Designing a minibinder for a Closterium LysM domain-containing protein

The target is a LysM domain-containing protein from the Closterium peracerosum-strigosum-littorale complex.

Target sequence: MWPFGNPEKPQALPLRHEGGRSYYDVQLGDNLTKIAGQLGSTVEILMQANALRSDLLRPGQSLWVPRTYTIAKGDTLYAIAREHDTTVDAIMQINNIQDANLIHTGDIILLP

Starting binder sequence: DLSPEENARLRRNAKKLLRQARRRLEAAGIMSEEEISELMRKYSEEISRAESGISAFTLGLEIRQIVNERISQ

The two are predicted to dock like this:
Amino acid sequence: MWPFGNPEKPQALPLRHEGGRSYYDVQLGDNLTKIAGQLGSTVEILMQANALRSDLLRPGQSLWVPRTYTIAKGDTLYAIAREHDTTVDAIMQINNIQDANLIHTGDIILLP
Amino acid sequence: DLSPEENARLRRNAKKLLRQARRRLEAAGIMSEEEISELMRKYSEEISRAESGISAFTLGLEIRQIVNERISQ
Repeated sequence: MWPFGNPEKPQALPLRHEGGRSYYDVQLGDNLTKIAGQLGSTVEILMQANALRSDLLRPGQSLWVPRTYTIAKGDTLYAIAREHDTTVDAIMQINNIQDANLIHTGDIILLP
Repeated sequence: DLSPEENARLRRNAKKLLRQARRRLEAAGIMSEEEISELMRKYSEEISRAESGISAFTLGLEIRQIVNERISQ
């Protein structure tokens, strides 16, 4: 016997995958804080990745949902790039890093 | 609608962006230490005065863009 009126499984946010990237199409009633939490991300990451200047979102707006990496002691961008199938140059470009050696433990970087 | 904790985190991360901008300018060697210090002081004050964590973080992204443009010249 199954529960009457049982809703479907909790919905994961529907992500659209294009060109190796994941996107979320904003729905009516969304807000940035809730979206970030549901994605396992943060407001900062979404603002940075999408050049957002406020928390105002419009239905139909497409948000890039980037992969991220938290810098650990001993990391280098070279090792991170190899592990994540990308290049040091790509990581540096998307994160506005001018010197591959200027990374600090605890920094969160976007992965292209 | 941000919680106090979320606002505080956004403010801390805005300050982190400012420190990163300083390091980038110092490494690039395109401005004197005095010029760098004045720019950093200006943005530090603006971030401190920001009415919300979102506004503070926006200022952090703004200085990042200014540094990007300066270094690319």

All structures and effects on binding here are a prediction model's presumably sensible guesses, and none has been measured.

What happens if the binder takes I47L in helix 2 together with I54V and T58A in helix 3? The predicted effect is strongly positive, and this design becomes the template for further mutations. V54 lies against the target's M47, S54 and D55, as isoleucine did, and A58 keeps threonine's contact with target R53. Position 47 makes no lasting contact before or after. Smaller side chains may let helix 3 sit more snugly, but the unchanged contacts do not show which mutation matters.

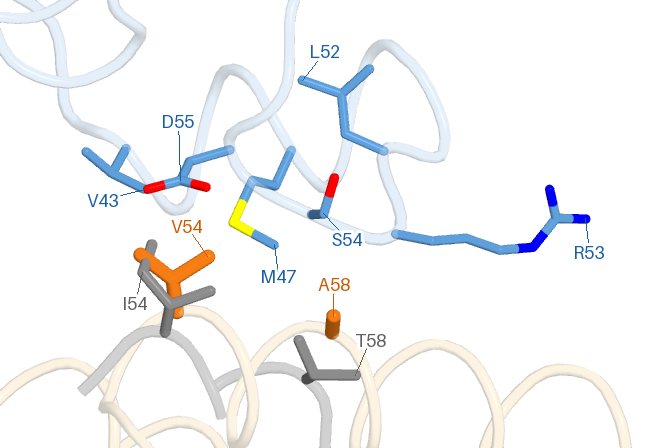
I54V and T58A near target M47, R53, S54 and D55, with old side chains gray, new ones orange and target residues blue. Only one of the repeated predictions is pictured each time, with dashes for its possible hydrogen bonds; the discussion ignores those that don't recur across predictions.

How does the template respond to A58L? This is expected to hurt badly, so alanine stays. A58 rests against target R53, whereas with leucine the binder cannot be placed reliably on the target. There is probably too little room here for a bulky side chain.

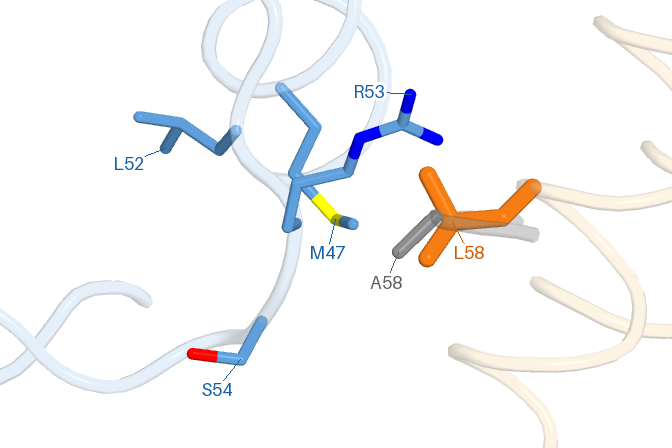
A58L beside target M47, L52, R53 and S54.

What about D1S in the opening loop, R9Y in helix 1 and L61F in helix 3? The predicted effect is strongly negative, and all three are dropped. The design has no dependable bound position. D1 only grazed target N31, but R9 formed a salt bridge with target E44, and L61 nestled against target M47 and Q48. Either the lost positive charge or the bulkier ring at 61 could be responsible.

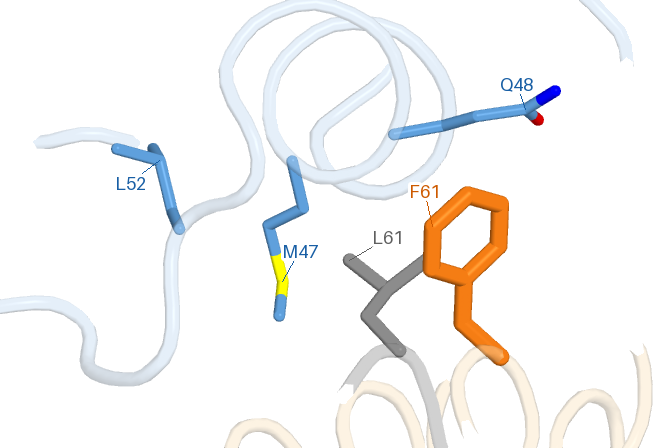
L61F beside target M47, Q48 and L52.

What does N13Y do in helix 1? It is expected to hurt greatly, and the template keeps asparagine. N13 hydrogen-bonds to target E44, and with tyrosine no convincing complex emerges. A short amide seems to suit this carboxylate, while tyrosine's ring may be too large to bring its hydroxyl into the same place.

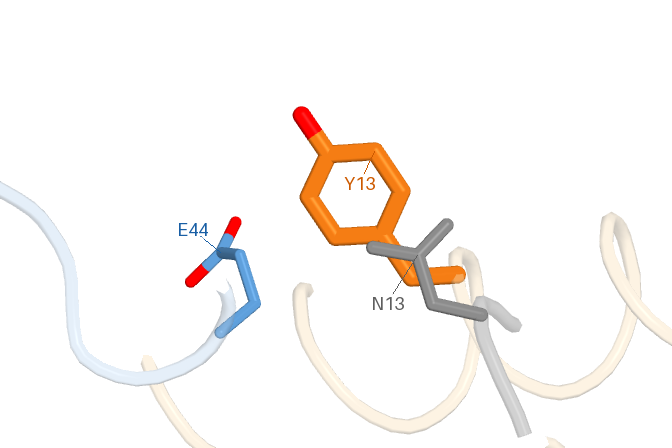
N13Y beside target E44.

How does L61A fare in helix 3? The predicted effect is large and negative, so leucine remains. Alanine no longer holds contact with target M47 and Q48, and the binder's R64 also comes away from target N96. Leucine's hydrophobic bulk probably fills a space that a methyl group cannot, steadying this stretch of helix.

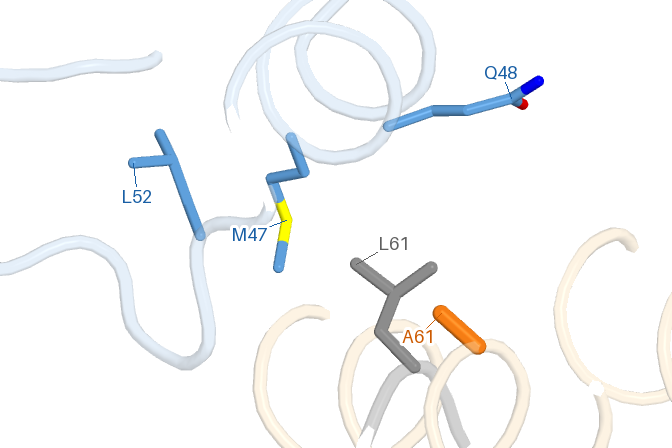
L61A with target M47, Q48 and L52.

What follows from L2F in the opening loop? It is expected to help, and F2 joins the template. Leucine only brushed target T33, whereas phenylalanine settles against target V43 and D55. The broad ring plausibly covers more of the surface around the hydrophobic valine, giving the loop a firmer hold.

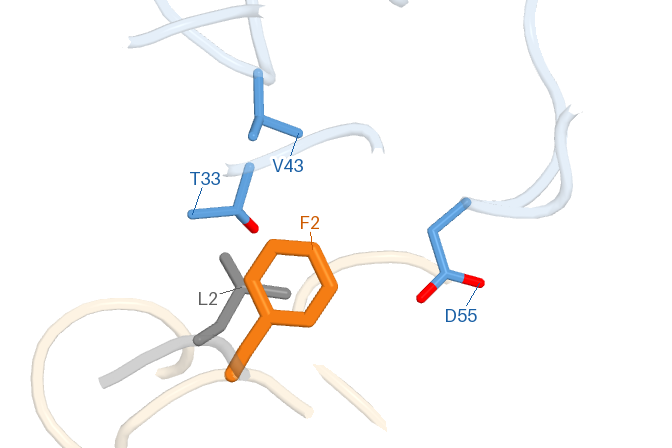
L2F near target T33, V43 and D55.

What is the effect of Q20M in helix 1? Predicted binding is about the same, and glutamine stays. Its faint contact with target D107 disappears, methionine finds no regular partner, and the binder's R23 stops leaning on target H104. Neither contact appears to contribute much.

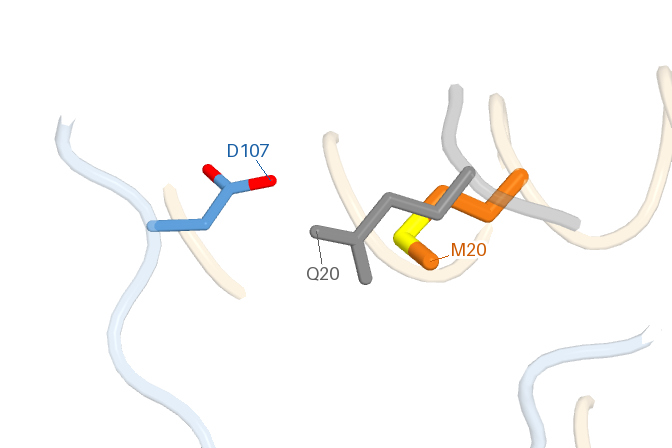
Q20M near target D107.

What if E6Q and N13Y in helix 1 are combined with L61F in helix 3? The set is expected to hurt severely and is discarded. Where the binder sits becomes uncertain. E6 hardly reached target T33, while N13 bonded to target E44 and L61 lay against target M47 and Q48. N13Y caused a similar loss alone and could explain this one, so the design says little about its companions.

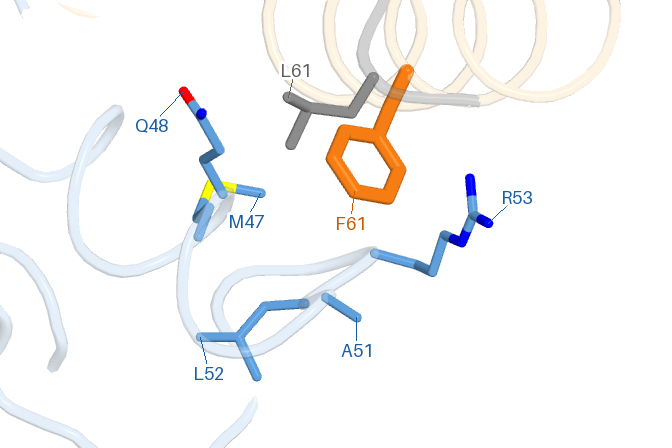
L61F among target M47, Q48, A51, L52 and R53.

How do E6K in helix 1 and V54A and E62L in helix 3 work together? Their predicted effect is strongly negative, leaving the template as it is. K6 makes fuller contact with target T33, but L62 gives up glutamate's salt bridge to target R53. A54 keeps target M47 while trading S54 for D55. Elsewhere, binder F2 loses target V43, binder K16 loses its salt bridge to target D107, and binder R23 no longer rests on target H104. The missing charge at 62 and the smaller side chain at 54 may shift the whole binder, though their shares cannot be separated.

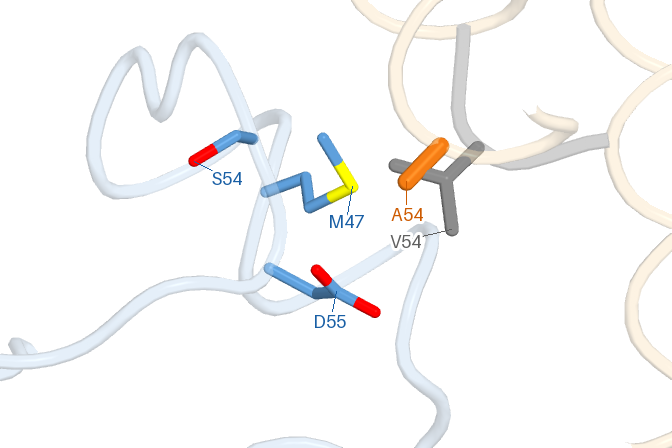
V54A beside target M47, S54 and D55.

What does R24Q bring to helix 1? The predicted effect is positive, and this design becomes the template. Arginine hydrogen-bonded to the backbone of target N96. Glutamine instead bonds to the backbone of target Q98 and D99 and lies against Q98. The binder's N68 also gains hydrogen bonding and packing with Q98, although its R64 loses target Q48. A shorter amide that can both donate and accept hydrogen bonds seems a better match for this target loop.

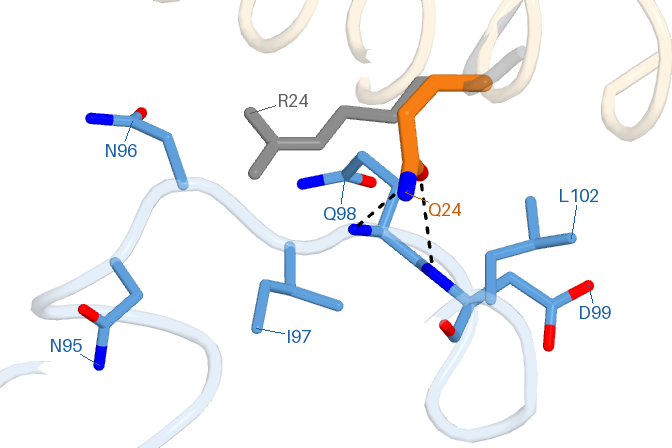
R24Q along the target's N95 to D99 and L102.

And R23K, one position earlier? The expected effect is neutral, so arginine is retained. R23 hydrogen-bonds to target H104 and rests against it, while lysine only skims target L102 and H104. That hydrogen bond apparently adds little.

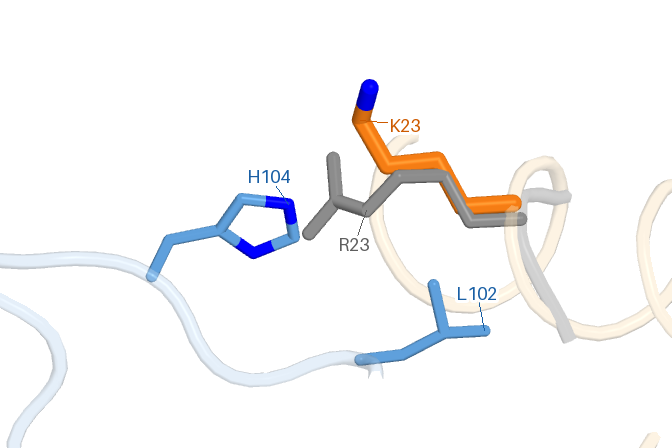
R23K near target L102 and H104.

What comes of F57Y in helix 3? Little change in binding is predicted, and the template keeps phenylalanine. Both rings lie against target E44 and M47. The shared aromatic surface probably does the work, with the added hydroxyl tolerated but forming no new bond to the target.

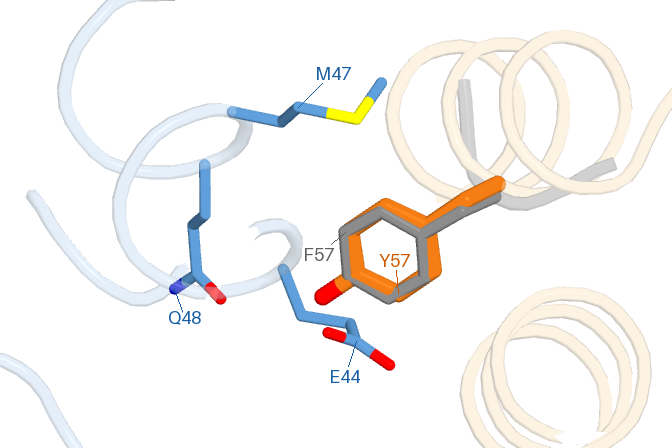
F57Y beside target E44, M47 and Q48.

How about R64N, farther along that helix? It is expected to make no real difference and is not carried forward. Arginine leans on target N96, whereas the shorter asparagine keeps no consistent contact, which suggests that this interaction is dispensable.

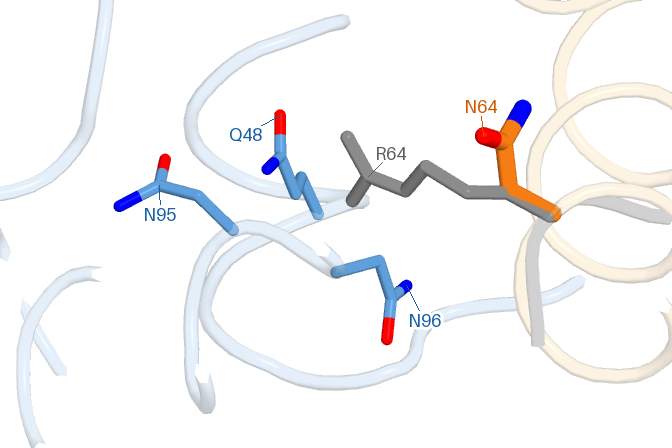
R64N near target Q48, N95 and N96.

What happens with F2N in the loop, K16E in helix 1 and N68D in helix 3? Together they are expected to hurt, and none is kept. Position 2 exchanges its ring contacts with target V43 and D55 for a hydrogen bond to target T33, to which binder E6 now bonds too. K16 lightly touched target G106 and D107, and E16 puts a negative charge near that aspartate. D68 still hydrogen-bonds to target N96 and Q98 but loses the packing against Q98. Reduced packing and charge repulsion may together outweigh the new bonds.

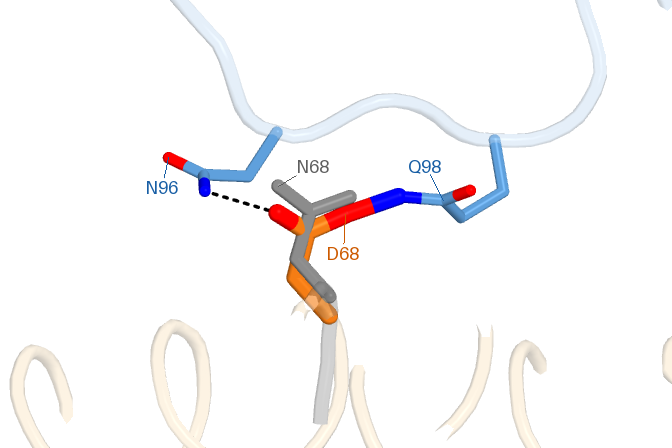
N68D beside target N96 and Q98.

Where do E6L and R23N in helix 1, plus V54N in helix 3, lead? The predicted effect is sharply negative, and the template stands. L6 only grazes target T33 and V43, much as glutamate grazed T33, and N23 loses target H104. N54 keeps target M47 but lets go of S54 and D55. Since losing the H104 bond mattered little earlier, a polar amide in valine's snug site is a reasonable suspect, though it is not tested alone.

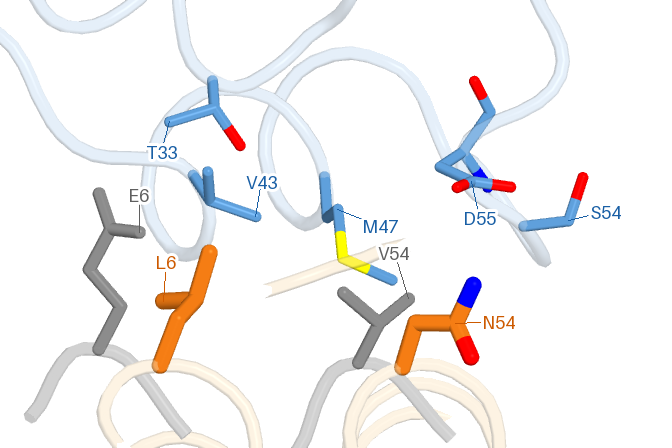
V54N and E6L with target T33, V43, M47, S54 and D55.

What does R23L do by itself? Predicted binding is essentially unchanged, so arginine stays. Leucine gives up the hydrogen bond to target H104 and only brushes target L102 and H104. As lysine behaves similarly, neither that bond nor a positive charge seems necessary here.

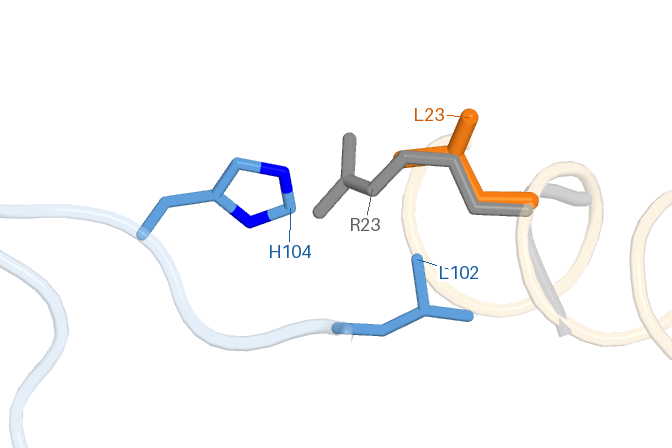
R23L near target L102 and H104.

The best design overall carries L2F, R24Q, I47L, I54V and T58A. It is predicted to bind far better than the starting binder, and its interface is modelled with confidence.

Final binder sequence: DFSPEENARLRRNAKKLLRQARRQLEAAGIMSEEEISELMRKYSEELSRAESGVSAFALGLEIRQIVNERISQ

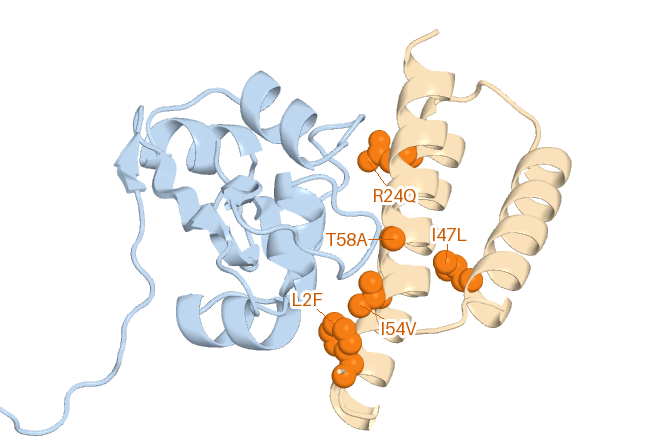
The final complex, with the target pale blue, the binder pale orange and side chains that differ from the start as orange spheres.

The predictions favor a binder whose helix 3 covers target M47 and its neighbors with hydrophobic side chains of well-matched size: valine at 54, phenylalanine or tyrosine at 57, a small alanine at 58 and leucine at 61. Nearby, an aromatic ring at binder position 2 joins L10 against target V43.

Around this patch they favor polar partners. Binder R9 and N13 meet target E44, binder E62 pairs with target R53, and the amides of binder Q24 and N68 engage the target loop from N96 to D99. The evidence for R9, V54, E62 and N68 comes only from contacts and combined mutations. Binder positions 20, 23 and 64 tolerate the single replacements tried.

The predictions argue most clearly against leucine's bulk at 58, tyrosine at 13 and trimming 61 to alanine. More tentatively, they discourage alanine or asparagine at 54, removing the salt bridges to target E44 and R53, and placing a negative charge beside target D107.